Client: The target is the cyclic-phosphate processing Receiver domain-containing protein from Thalassospira.

Target sequence: MTYSLFIDDERFPVDDKAIIVRSVEAAIAYVRENGAPRHVSFDNDLGPGKREGWEFARWLVEYDLDLRRLPEDFTFSVHSQNCVRGPYIEGTLNRYLCDRQSDFTD

Starting minibinder: SEAAEELLEEFGDIFDEDQIEFLMELDEEELLDFFAFVFESLANPDLDEERREQYEEILEMLMEILREMFGLDEEEIFEFLMERRQ

A model of the two together, with the target as the first chain:
Amino acid sequence: MTYSLFIDDERFPVDDKAIIVRSVEAAIAYVRENGAPRHVSFDNDLGPGKREGWEFARWLVEYDLDLRRLPEDFTFSVHSQNCVRGPYIEGTLNRYLCDRQSDFTD
Amino acid sequence: SEAAEELLEEFGDIFDEDQIEFLMELDEEELLDFFAFVFESLANPDLDEERREQYEEILEMLMEILREMFGLDEEEIFEFLMERRQ
């Protein structure tokens, strides 16, 4: 089933059909149980002492590495206002997805 | 640390201590990868002005961190970027 994931500890997505996860652990569990999302919208700051959204972005890269589990048309967005980690999430995923795209275009 | 205090003094109007410490915990490869992304984004004429200003500051801070922590000067950083494009 196709779905969008919204990782944020407090806020709600504009898309009322997006699946909301409130932690990195919850995000990972949902993807393992339900398969790859088509889209992920990232916050970074998920509460004091909690793992952050950039850690989930790295997990998604690992999740996709061997078997290309993320769909070819996978997209993401970053709704975090964190001025360093937001761009870091973008950089991590953009570089990975750009490299991955070359594997699809033969 | 003394390096973090110097960076906060120079960049603290834009980035707080937590942001600076996050970048200082990255290894050399991670910092260079992030530098490459920021640099390439700035080369895009469609990058909006607010992000351009933000990314210019990130780029300056990353250069200083790479110099302070790994001894890389500007020429060495751009040499790594050219090699990665190959």

Consultant: All structures here, and all verdicts on whether binding improves, weakens or holds, are computed rather than measured.

Client: What does Q19R/D33N/R51H/Y55F do to the binder?

Consultant: It makes a far poorer predicted binder, with no reliable placement on the target. Originally, Gln19 hydrogen-bonds to target Asn82 and Arg85, Asp33 pairs with target Arg95, and Arg51 and Tyr55 both engage target Glu90. Disturbing these polar links together may be too much.

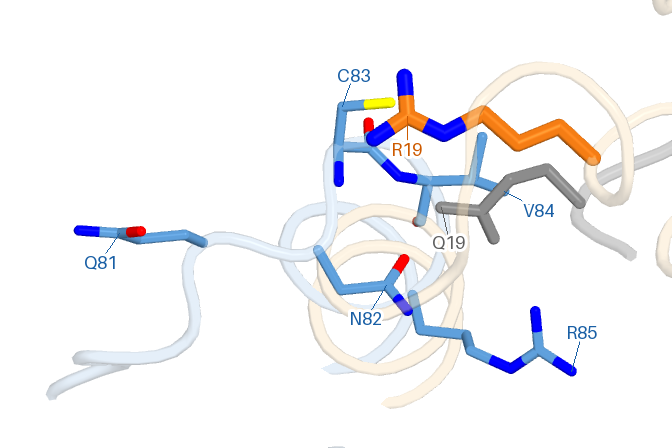
Q19R, overlaid on the earlier pose near target Asn82 and Arg85, with the old side chain gray, the new orange and target residues blue. Here and below, any dashes link polar atoms that lie close in one sampled model; a bond that most other predictions lack is treated as absent in the text.

Client: What about E40N/L47I/E57P/L81A?

Consultant: This is a comparable predicted binder, so the starting design remains the incumbent. Of the replaced residues, only Glu40 even grazes the target, at Arg95, and no replacement makes lasting contact. Binder Gln19 loses its hydrogen bonds, at no evident cost.

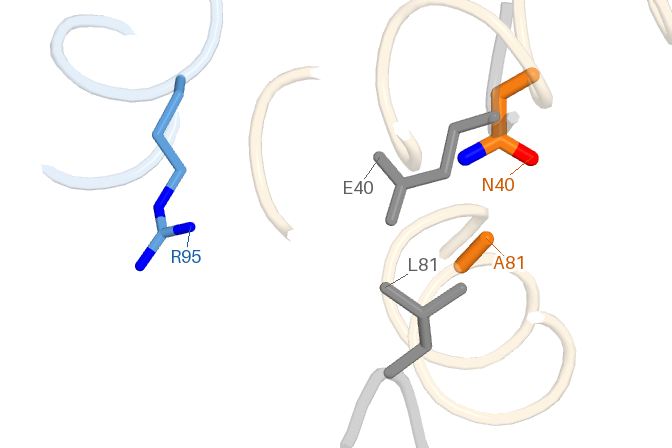
E40N and L81A with target Arg95.

Client: And Q19Y/R51Y?

Consultant: That candidate is a much poorer predicted binder, and its pose is uncertain. Tyrosine may be too bulky where Gln19 fits against target Val84, and it lacks the charge for Arg51's salt bridge to target Glu90. Either could be responsible.

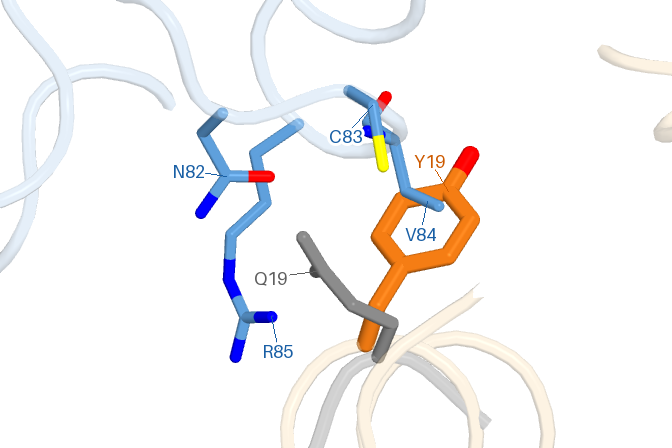
Q19Y on the earlier pose, beside target Asn82, Val84 and Arg85.

Client: How does F22M/E30F/Y55D/R84F fare?

Consultant: It is a far poorer predicted binder, without a dependable pose. It removes the Phe22 ring from target Trp54 and Tyr88, and the Glu30 charge from target Arg58. Asp55 would also bring an acid near target Glu90, plausibly repelling it.

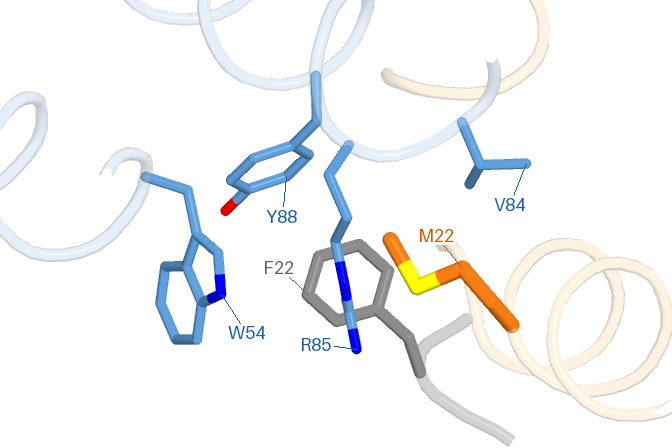
F22M among target Trp54, Val84, Arg85 and Tyr88.

Client: What happens with Q19N/F37Y?

Consultant: The result is a better predicted binder, which becomes the incumbent. On helix 2, the shorter Asn19 keeps the hydrogen bonds to target Asn82 and Arg85. On helix 3, Tyr37 gives up packing against target Pro87 but stays on Glu90 and Gly91, adding a hydrogen bond to Glu90. Its hydroxyl may explain the gain, though neither mutation appears alone.

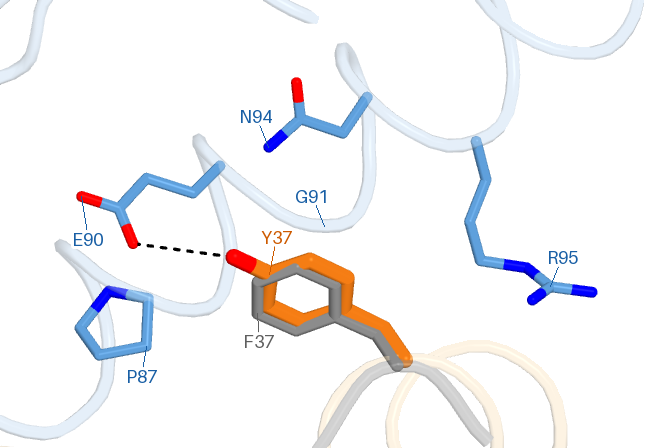
F37Y with target Pro87, Glu90 and Gly91.

Client: From there, what does D18Q/A36M/Y37R/I58T give?

Consultant: A much poorer predicted binder that cannot be placed with confidence. Neutral glutamine cannot reproduce Asp18's salt bridge to target Arg85, and Arg37 trades a packed ring for a positive charge near target Arg95. Both could hurt.

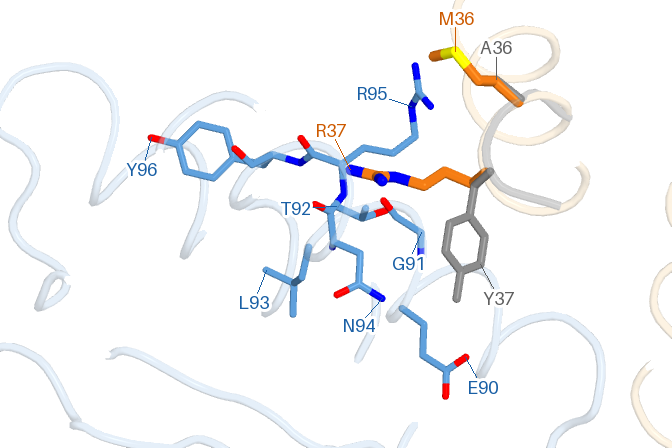
Y37R and A36M on the earlier pose, near target Glu90, Gly91 and Arg95.

Client: And F22Y/L26W/F34W/Y37E?

Consultant: This too is a far poorer predicted binder, with no clear pose. Binder Phe22, Leu26 and Phe34 all rest against target Tyr88, so enlarging them may crowd it. Glu37 would also face the like charge of target Glu90.

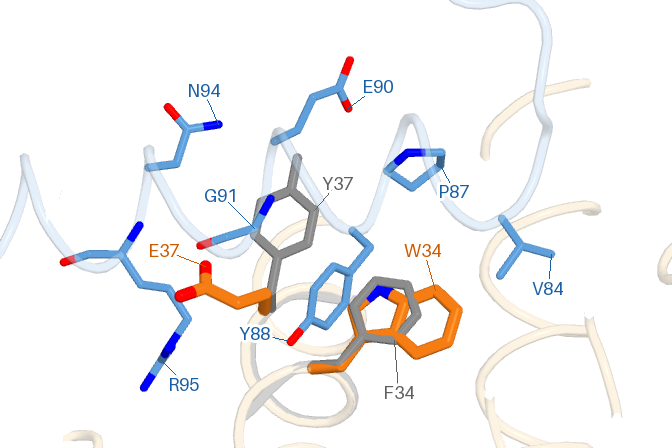
Y37E and F34W on the earlier pose, by target Pro87, Tyr88 and Glu90.

Client: What comes of D18M/F34V?

Consultant: The candidate is a much poorer predicted binder, its placement unresolved. Met18 has no charge to offer target Arg85, and valine is probably too small to cover target Pro87 and Tyr88 as Phe34 does.

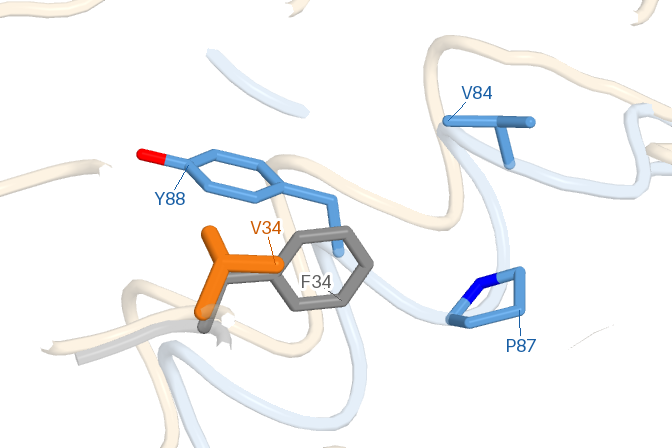
F34V on the earlier pose, with target Val84, Pro87 and Tyr88.

Client: How about N19T/E40D/M61W/R84W?

Consultant: It is a far poorer predicted binder. Thr19 still bonds to target Arg85 but not Asn82, while binder Asp18 loses its salt bridge and Phe15 leaves target Cys83. New packing, including Trp84 against target Arg95, apparently cannot compensate. Binder Asp40 and Trp61 make no persistent contact.

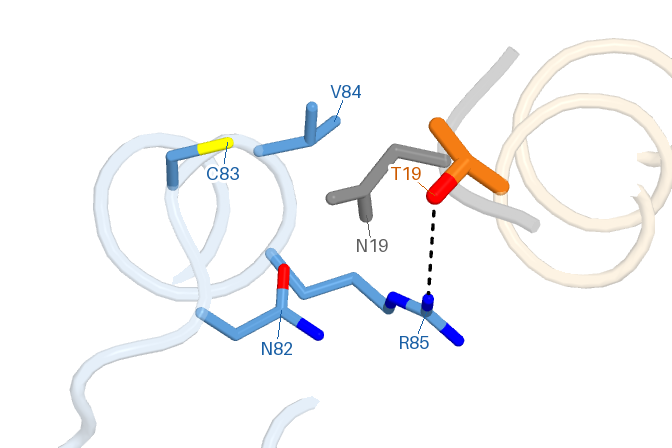
N19T beside target Asn82, Cys83, Val84 and Arg85.

Client: What is the verdict on F22Y/F34W/A36R/I58Y?

Consultant: A much poorer predicted binder, lacking a trustworthy pose. Every side chain grows, including both phenylalanines on target Tyr88 and Ile58, which only brushes target Cys83. Crowding is a plausible cause.

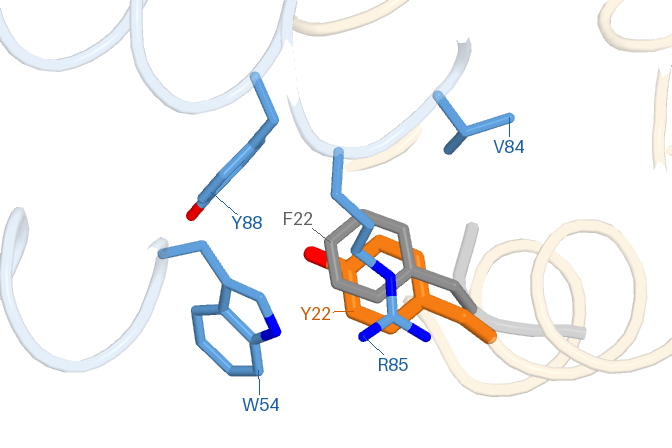
F22Y with target Trp54, Arg85 and Tyr88.

Client: And F22G/A36K/Y37W/I58L?

Consultant: That gives a far poorer predicted binder with no settled position. Glycine strips away Phe22's packing and may loosen helix 2, while tryptophan lacks the hydroxyl that Tyr37 offers target Glu90.

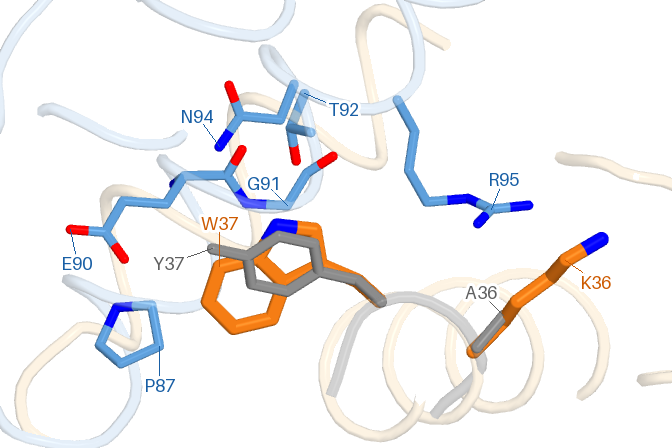
Y37W and A36K on the earlier pose, near target Glu90, Gly91 and Asn94.

Client: Where does E30Q/D33E/Y37K/I58F land?

Consultant: It is a much poorer predicted binder, again with an uncertain pose. Gln30 lacks the charge that pairs with target Arg58, and flexible Lys37 probably cannot replace a flat ring lying over target Gly91.

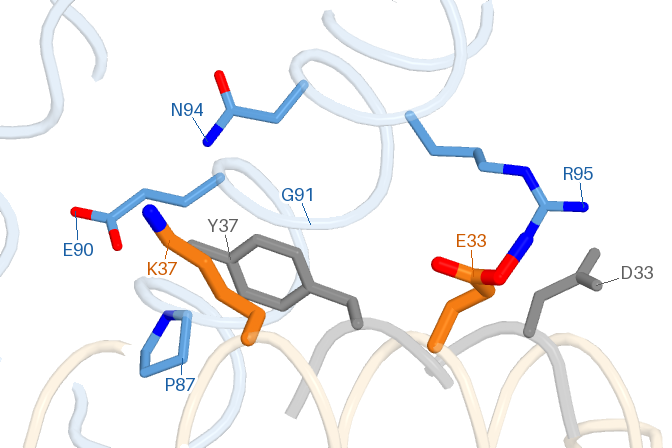
Y37K and D33E with target Glu90, Gly91 and Arg95.

Client: What does F22L/R51K do?

Consultant: It yields a far poorer predicted binder, although both mutations are conservative. Leu22 keeps target Trp54 and Arg85 but loses Tyr88. Lys51 scarcely reaches target Glu90, where arginine forms a salt bridge, and binder Asp18's bridge to target Arg85 gives way to a backbone hydrogen bond. Shape and reach seem to matter beyond hydrophobicity and charge.

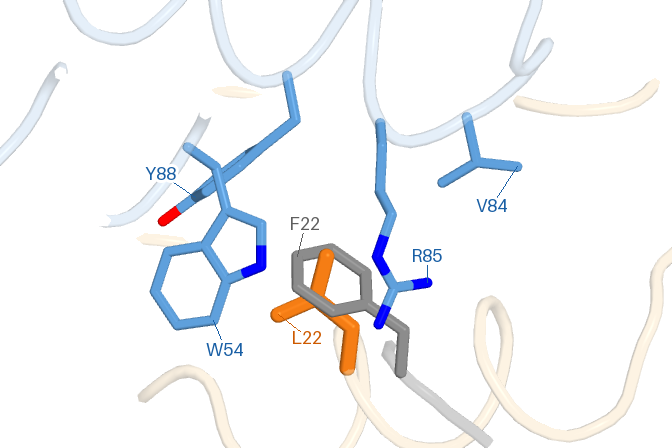
F22L among target Trp54, Arg85 and Tyr88.

Client: How does E30D/E75A compare?

Consultant: As a predicted binder it is about equal, so the incumbent stays. Asp30 preserves the salt bridge to target Arg58, suggesting either acid serves. Binder position 75 has no stable target contact before or after.

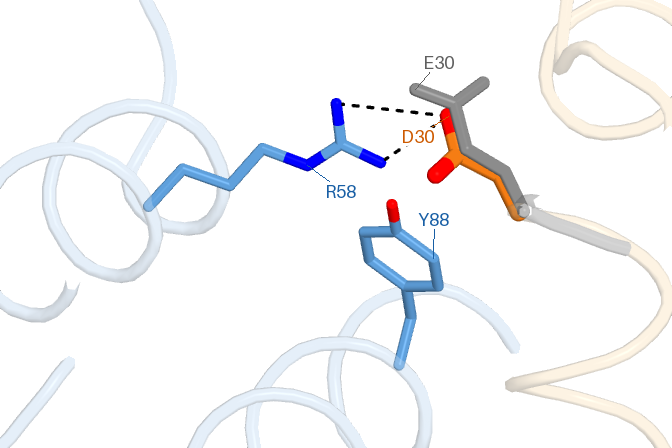
E30D with target Arg58 and Tyr88.

Client: And E30Q/D33V/Y37S/R51Y?

Consultant: This candidate is a poorer predicted binder. Gln30 and Tyr51 forfeit the salt bridges to target Arg58 and Glu90. Ser37 touches target Gly91 and Arg95 but no longer bonds to Glu90, and binder position 33 stays marginal. New contacts, from Gln54 to target Cys83 and Ile58 to target Pro87, may soften the loss.

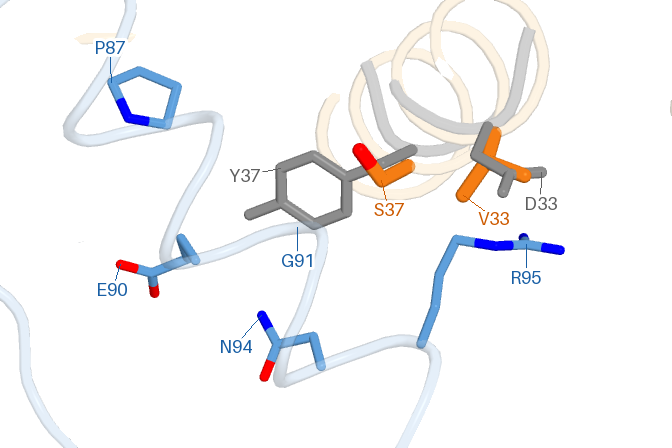
Y37S and D33V near target Glu90, Gly91 and Arg95.

Client: What about E30D/Q54N/Y55F/F70H?

Consultant: It is a better predicted binder and takes over as incumbent. On helix 4, Asn54 hydrogen-bonds to the backbone of target Cys83, which glutamine only skims. Phe55 gives up tyrosine's bond to target Glu90 but stays on Pro87, now joined by binder Ile58. Asp30 keeps its salt bridge, and His70 sits outside the interface. A snugger helix 4 may explain the gain, but no mutation is isolated.

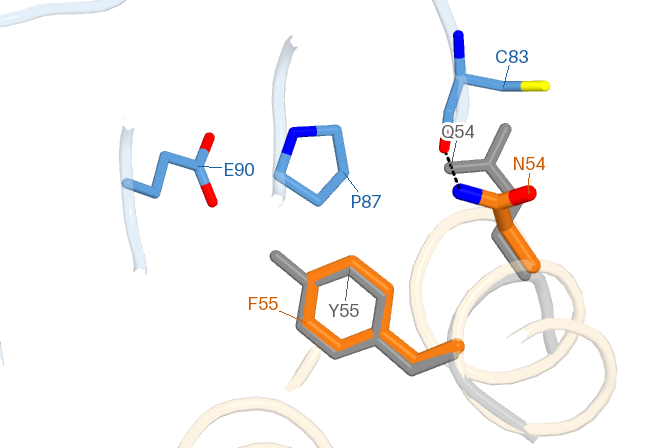
Y55F and Q54N with target Cys83, Pro87 and Glu90.

Client: How does F22Y/F34W fare on that design?

Consultant: It is a far poorer predicted binder. Tyr22 retains target Trp54 and Arg85 but loses Tyr88, while Trp34 adds target Val84 to Pro87 and Tyr88. The larger rings may fit less well together; since these mutations always appear as a pair, neither can be blamed alone.

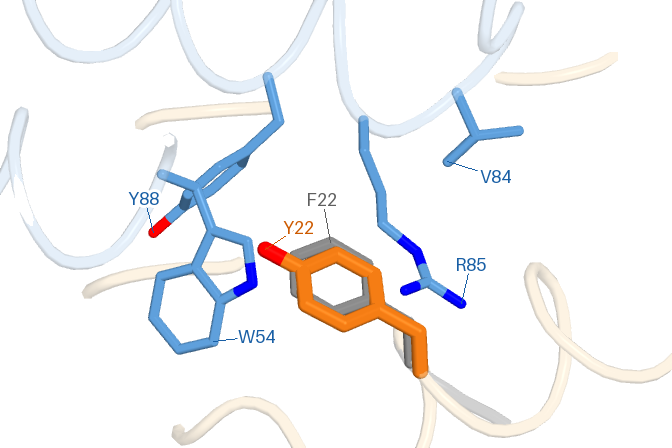
F22Y beside target Trp54, Val84, Arg85 and Tyr88.

Client: Which design is best overall?

Consultant: The incumbent carrying Q19N/E30D/F37Y/Q54N/Y55F/F70H, a far better predicted binder than the start, with a confidently modelled interface.

Its sequence: SEAAEELLEEFGDIFDEDNIEFLMELDEEDLLDFFAYVFESLANPDLDEERRENFEEILEMLMEILREMHGLDEEEIFEFLMERRQ

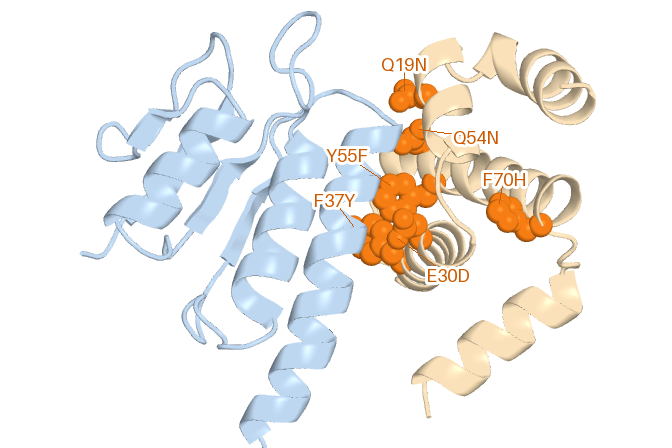
The final complex, with the target pale blue, the binder pale orange and side chains that differ from the start as orange spheres.

Client: So what does this target want from a binder?

Consultant: The predictions favor a closely fitted hydrophobic center. Binder Phe22 lies against target Trp54, Arg85 and Tyr88, and Phe34 covers target Pro87 and Tyr88. Binder Phe15, Leu23, Leu26, Phe55 and Ile58 complete the packing over target Val84, Pro87 and Tyr88.

Around that, they favor matched polar partners: acids at binder positions 18 and 30 for target Arg85 and Arg58, and Arg51 and Tyr37 for target Glu90. Short amides suit the target's loop, with binder Asn19 reaching Asn82 and binder Asn54 the Cys83 backbone. Binder Glu40 also pairs with target Arg95 in the final model.

They argue against resizing binder Phe22 and Phe34, adding bulk at 19, replacing Tyr37 or Arg51, and neutralizing 18 or 30. Those warnings are inferred from combined mutations. The predicted gains come with small interface adjustments, a methylene or a hydroxyl, that leave the central rings in place.